The binder covers a largely hydrophobic surface made of several short strands, the loops beside them and one face of a helix. The surface belongs to natural killer cells antigen CD94-like isoform X2, from the lungfish Protopterus annectens. Every structure and binding outcome here comes from computation, not experiment.

Target sequence: MEVADYSKNLIVCPNQWLIYNQRCYFISEEKRTRDQSWQYCKSQGAALLTINDKKELDVITALLDKNSYYWIGLSCSMESTLIWDDKTPLQTNLFYKYCYTEYCFAFGLYSEYKHSCYQSERWICEKASTQIQI

Starting binder, an 80-residue minibinder: MSDEWRLVESDVRLRGSPEPLRRRLGVNLTAEGVDPAEVEEIVLILRSGDRRRRITVRGKPVPVGDEEPVFFLVERIEDL

Predicted structure:
């Protein structure tokens, strides 16, 4: 095999991460608090998951354990509405807009609000992939 | 820290085949018409100066409705 002079890119993600649609995803097996999960993603040059559309939602959901909850980059604003950490507009066809500021959203097949963000749950990170020219 | 890794070798194995696919020189594997859903494993050898690294990537097809998108798991990264 040989590397070409063409502008060609391989999608590369960290060890034990998943590659999909030119992005990297990490679905944890262990559980941590939301803040610890956020810090883990940041340590990897990533962020908690933002879901951009229905296709991404369906694909990610198909990978999840049906009995688990996952911290993602969705939180309740002071206006009692769900917002993405990266300020992507909330997709109201995918998520019910209203929330309670005292509770933390936990993603899953049947998403649930947890009484505290200090509960330990699995989590999902995402980041842009690294490309290697070939 | 951003590494200056460059691909120097790749082997692709398709589902149902025990032998690696011999890829044409100078072309992206995906651009050669290799369907991602047919890829079981990709082994990459990268170089940065006198360092070499092997990356093993495994295809994971996942049924979603009447489609079957493929994820690729970075199964292993080894310093050589």
């Amino acid at each position: 095999m040989e590397v070409a002079d063409y502008s060609k890119n391989l999608i590369v993600c960290p060890n034990q991460w998943l590659i999909y649609n030119q992005r990297c995803y990490f679905i944890s097996e262990e559980k941590r608090t939301r803040d610890q999960s956020w810090q883990y993603c940041k340590s990897q040059g990533a962020a908690l998951l933002t879901i951009n559309d229905k296709k991404e939602l369906d694909v990610i959901t198909a990978l999840l354990d049906k009995n688990s909850y996952y911290w993602i980059g969705l939180s309740c604003s002071m206006e009692s509405t769900l917002i993405w950490d990266d300020k992507t507009p909330l997709q109201t066809n995918l998520f019910y807009k209203y929330c309670y500021t005292e509770y933390c959203f936990a993603f899953g097949l049947y998403s649930e609000y947890k009484h505290s963000c200090y509960q330990s749950e699995r989590w999902i990170c995402e980041k842009a992939s690294t490309q290697i020219q070939i | 820290m951003s590494d200056e890794w460059r691909l120097v070798e790749s082997d692709v194995r398709l589902r149902g085949s025990p032998e690696p696919l011999r890829r044409r020189l100078g072309v992206n594997l995906t651009a050669e018409g290799v369907d991602p859903a047919e890829v079981e494993e990709i082994v990459l050898i990268l170089r940065s100066g006198d360092r070499r690294r092997r990356i093993t990537v495994r295809g994971k097809p996942v049924p979603v409705g009447d489609e079957e998108p493929v994820f690729f798991l970075v199964e292993r990264i080894e310093d050589l």

The binder's fourth strand pairs with the target's Q16 to I19 through backbone hydrogen bonds. Below, changed positions are always the binder's, and the residues they touch are the target's. The reference is the best design so far, initially the starting binder.

Trial 1 changes L to F at position 7, V to T at 74 and E to H at 75. L7 packs on V3, L10 and I134. V74 packs on C13, P14, N15 and I19 and pairs its backbone with Q16 and W17, while E75's backbone bonds to Q16. The prediction is a large regression from the reference. No reliable complex emerges, so the cause is unclear, though threonine's hydroxyl may suit this site less than valine's methyl.

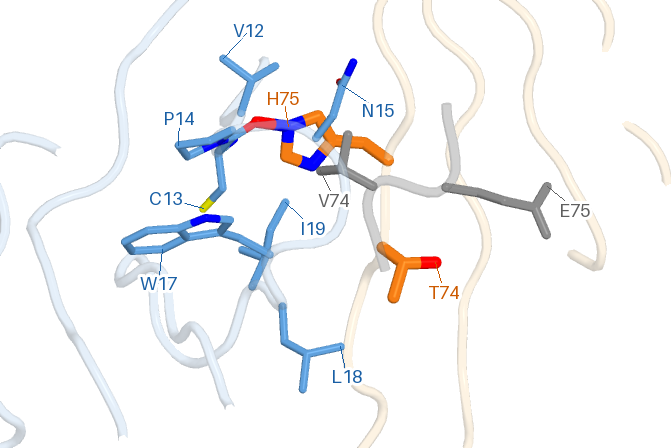
V to T at 74 and E to H at 75 near the target's C13 to N15 and I19, with old side chains gray, new ones orange and target residues blue. Each close-up shows one of several predicted models, with close polar atoms joined by dashes; a bond that most other predictions lack is treated as absent in the text.

Trial 2 changes P to S at position 18, T to V at 30 and A to P at 31, all loop positions without steady target contact. Applied to the reference, the set favors predicted binding, and it is carried forward. The new residues make no steady contact either, but the pose shifts. Moving a proline alters where a backbone can bend, so the effect may come through loop shape.

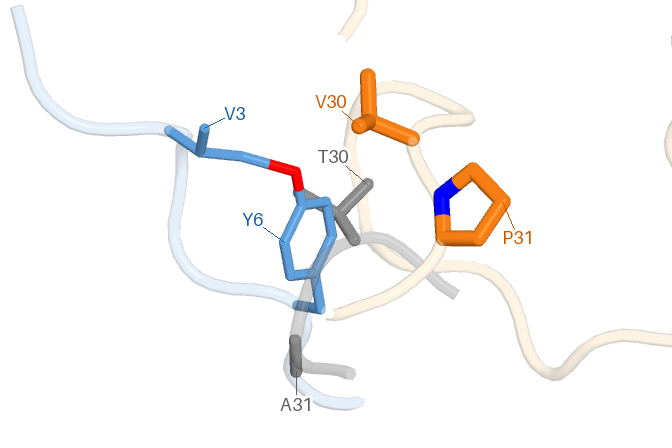
T to V at 30 and A to P at 31, with the target's V3 and Y6.

Trial 3 changes W to I at position 5, L to I at 7 and P to E at 31. W5 grazes I132 and Q133, L7 packs on L10 and I134, and P31 has no steady partner. Predicted binding goes down sharply. I5 packs on I132 and I7 keeps leucine's partners, while binder P69 loses Y20. These modest differences hardly explain the drop.

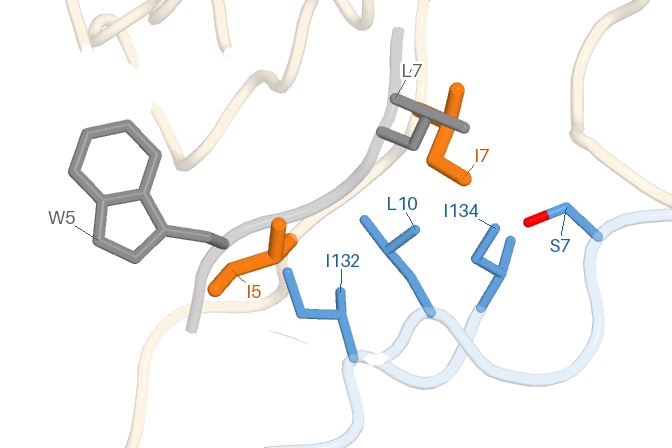
L to I at 7 and W to I at 5, with the target's L10, I132 and I134.

Trial 4 changes L to N at position 7, L to I at 25 and L to I at 29. L7 rests on L10 and I134, L25 brushes I134, and L29 packs on L10. The prediction is essentially level with the reference, which stays. N7 keeps both partners and adds a backbone bond with Q133. I25 and binder W5 gain packing on L10 and I132 respectively, while I29 loosens. Gains and losses may cancel.

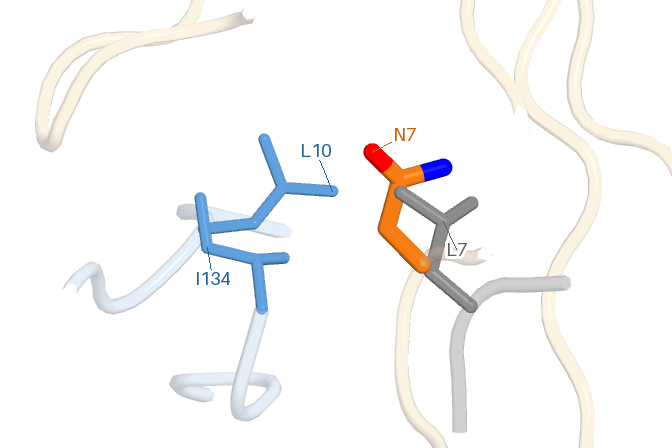
L to N at 7, with the target's L10 and I134.

Trial 5 changes V to H at position 27, E to S at 67 and V to Q at 74. V27 skims N9 and L10, E67 forms a salt bridge with K55, and V74 sits against C13 to N15 and I19. The set strongly disfavors predicted binding. H27 remains peripheral and the salt bridge disappears. Q74 keeps the strand pairing and bonds to C13's backbone, but gives up P14, N15 and I19. Either the lost charge pair or the lost packing could be responsible.

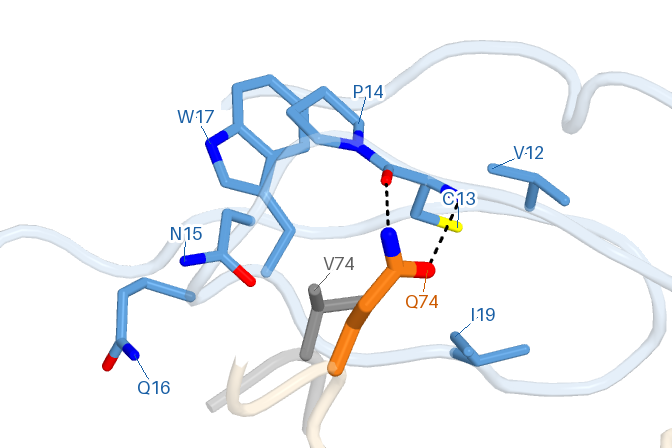
V to Q at 74, with the target's V12 to W17 and I19.

Trial 6 changes R to A at position 6, E to R at 32 and L to I at 73. R6 lightly touches I132 and Q133, E32 has no steady contact, and L73 packs on Q16 and L18. Modelled binding falls steeply. I73 holds only L18, and binder P69 loses Y20. Isoleucine branches closer to the backbone than leucine and may be the wrong shape to reach Q16.

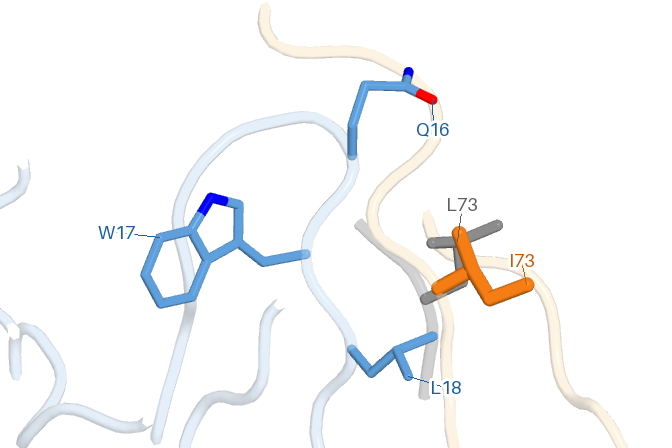
L to I at 73, with the target's Q16, W17 and L18.

Trial 7 changes P to M at position 63, V to Y at 70 and V to H at 74. P63 grazes A62, V70 grazes I19 and Y20, and V74 fills its site by P14. The predicted result is a major regression. M63 and Y70 stay marginal. H74 reaches V12 and bonds to the backbones of C13 and W17, yet loses P14 and N15. Extra hydrogen bonds apparently do not replace valine's fit.

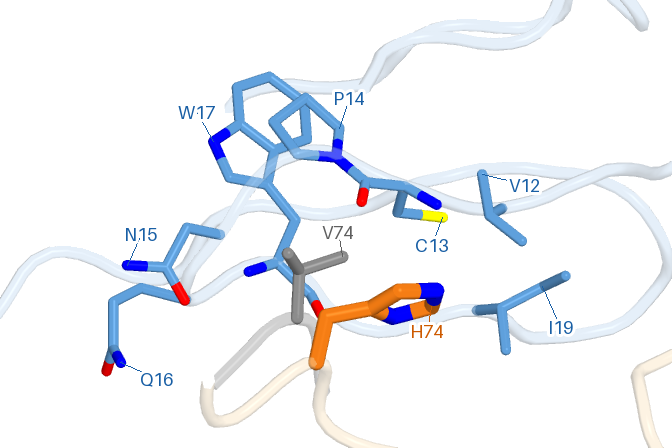
V to H at 74, with the target's V12 to W17 and I19.

Trial 8 changes L to F at position 25, F to L at 72 and L to I at 73. L25 brushes I134, F72 packs and pairs with I19, and L73 lies on Q16 and L18. Together they weigh heavily against predicted binding. The complex has no dependable pose. Reshaping adjacent side chains on the pairing strand may undermine its seating.

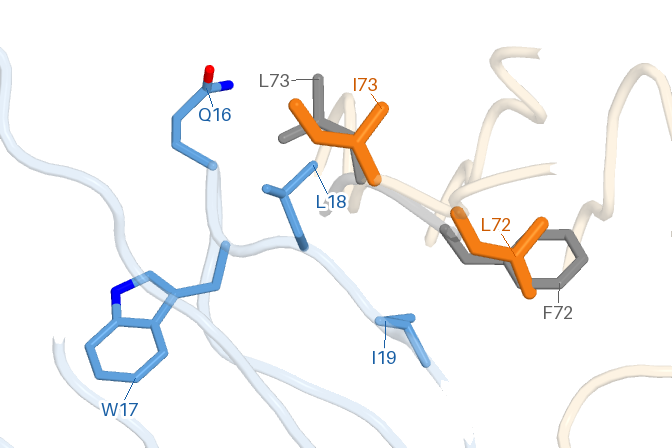
F to L at 72 and L to I at 73, with the target's Q16 to I19.

Trial 9 changes V to D at position 27, N to V at 28 and L to T at 73. V27 skims N9 and L10, N28 skims Q22, and L73 covers Q16 and L18. Expected binding drops a long way. There is no trustworthy pose to inspect. Threonine shares isoleucine's early branching and is smaller and more polar, making position 73 a plausible cause.

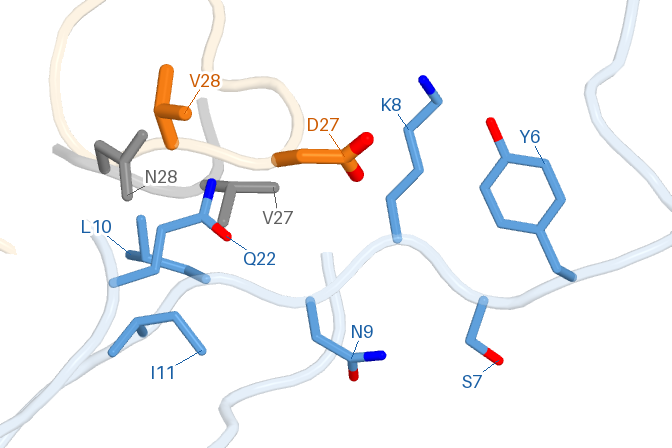
V to D at 27 and N to V at 28, with the target's Y6 to I11 and Q22.

Trial 10 changes V to I at position 27, E to K at 32 and V to Y at 74. V27 lies at the edge of N9 and L10, E32 has no steady partner, and V74 packs on C13 to N15 and I19. The design is predicted to fall far behind the reference. I27 makes only glancing contacts and K32 no steady ones. Y74 reaches V12 and bonds to I11's backbone but leaves P14 and N15, suggesting the ring is too long to sit where valine does.

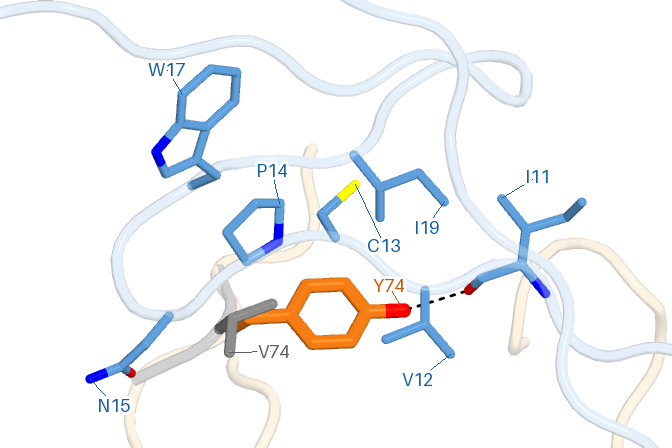
V to Y at 74, with the target's I11 to N15 and I19.

Trial 11 changes V to D at position 27, N to D at 28 and V to L at 57. V27 and N28 have only the faint contacts seen before, and V57, on the third strand, has no steady one. The set favors predicted binding and becomes the reference. L57 now packs on I19, plausibly because leucine reaches farther. D27 grazes K8 to L10 and D28 grazes L10. Their negative charges may complement K8, although no salt bridge appears and no change is isolated. D27's presence here suggests it was not the sole problem in trial 9.

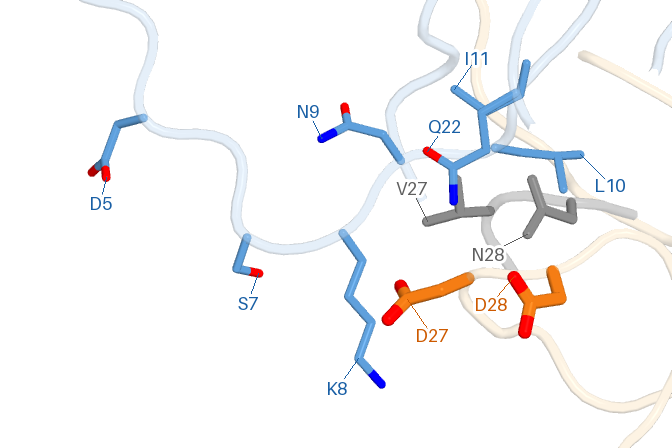
V to D at 27 and N to D at 28, with the target's K8 to L10 and Q22.

Trial 12 changes V to A at position 64, P to I at 69 and I to Q at 77. V64 packs on the helix at D58 and V59, P69 on Y20 and V59, and I77 on N15. Predicted binding goes down markedly. Q77 keeps N15 and adds hydrogen bonds to C13 and N15. However, A64 loses the helix, I69 loses V59 and binder F71 loses I60. Uncovering the helix probably costs more than the new bonds return.

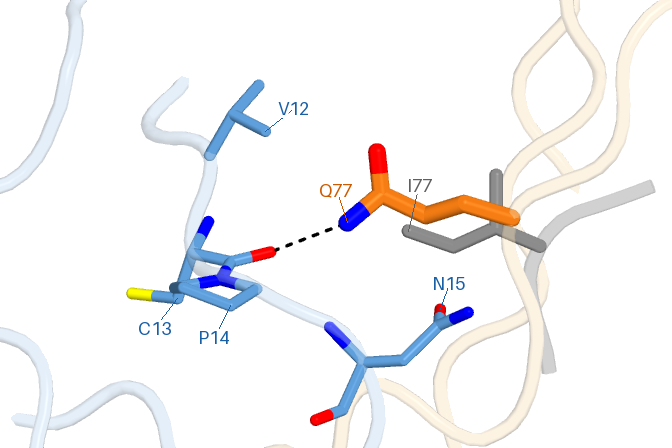
I to Q at 77, with the target's V12 to N15.

Trial 13 changes R to P at position 22, I to V at 45 and P to V at 69. Only P69 has steady contacts, with Y20 and V59. The prediction shows no real change, and the reference stays. V69 keeps both partners, so a compact nonpolar substitute seems acceptable. Binder F71 again loses I60, hinting that this contact is dispensable.

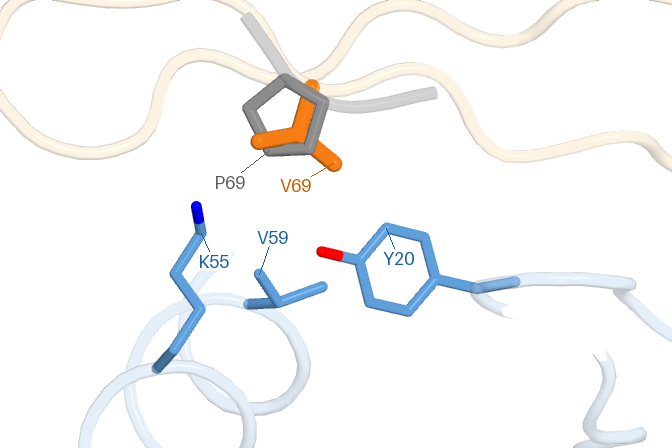
P to V at 69, with the target's Y20, K55 and V59.

Trial 14 changes R to L at position 6, L to I at 73 and E to Q at 75. R6 now packs on Q133, L73 packs on Q16 and L18, and E75's backbone bonds to Q16. The combination strongly disfavors modelled binding. Q75 keeps its bond and binder K60 gains L63, but L6 loses contact and binder L7 loses the backbone bond it has acquired with Q133. I73 again misses Q16, strengthening the suspicion that leucine's shape matters.

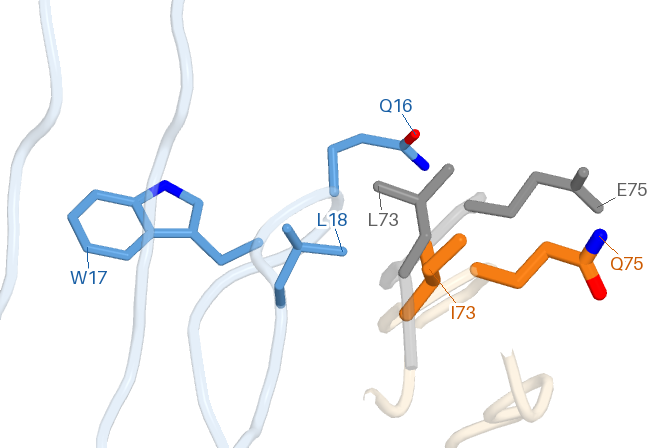
L to I at 73 and E to Q at 75, with the target's Q16 to L18.

Trial 15 changes L to V at position 46, F to Y at 71 and V to W at 74. L46 packs on I132, F71 nestles among L18, Y20, V59, I60 and L63, and V74 occupies its usual site. Predicted binding plunges. No credible pose forms. Tryptophan may crowd the strand pairing, though a hydroxyl in F71's hydrophobic pocket or a shortened position 46 could also hurt.

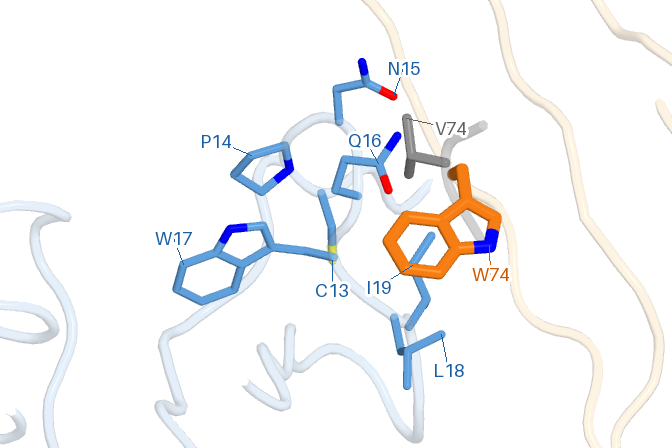
V to W at 74, with the target's C13 to I19.

Trial 16 changes L to R at position 25, F to L at 71 and R to S at 76. L25 packs on I134, F71 lies between the target's strand and helix, and R76 brushes N15. The design is predicted to roughly match the reference and is not carried forward. R25 loses contact, while L71 keeps all of phenylalanine's partners except I60. Binder V62 gains V59, and binder P69 trades Y20 for K55. The pocket seems to need hydrophobic filling more than an aromatic ring.

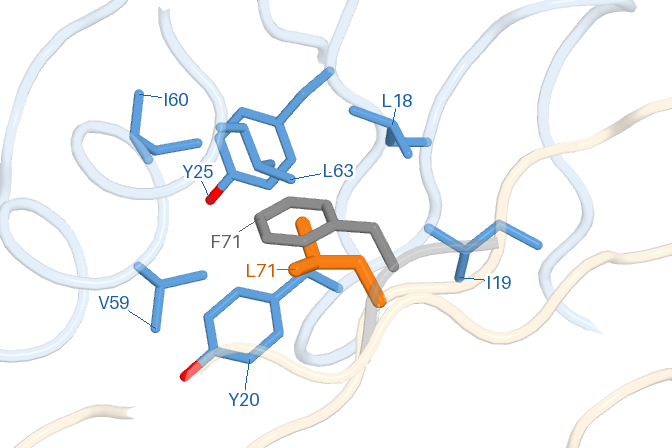
F to L at 71, with the target's L18, Y20, V59, I60 and L63.

The best design is the trial 11 reference, combining S18, V30 and P31 with D27, D28 and L57. It has a confidently modelled interface and is predicted to bind far better than the start.

Final binder: MSDEWRLVESDVRLRGSSEPLRRRLGDDLVPEGVDPAEVEEIVLILRSGDRRRRITLRGKPVPVGDEEPVFFLVERIEDL

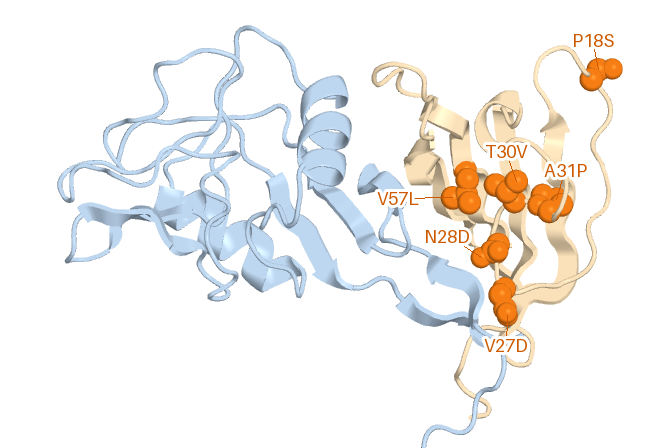
The final complex, with the target pale blue, the binder pale orange and side chains that differ from the start as orange spheres.

The predictions favor a binder whose positions 72 to 75 pair with the target's Q16 to I19. They favor compact, nonpolar valine at 74 against C13 to N15 and I19, and leucine at 73 across Q16 and L18. Every design replacing either fares far worse, though always alongside other changes. Position 71 suits phenylalanine or leucine, and small nonpolar residues at 62, 64 and 69 cover the helix.

Around this core, the favored design puts leucines at 7, 29 and 44 on the target's L10, at 46 on I132 and at 57 on I19. Its gains come from sets of changes outside the pairing strand. The predictions advise against polar or bulky residues at 74, early branching at 73, and trading hydrophobic packing for extra hydrogen bonds.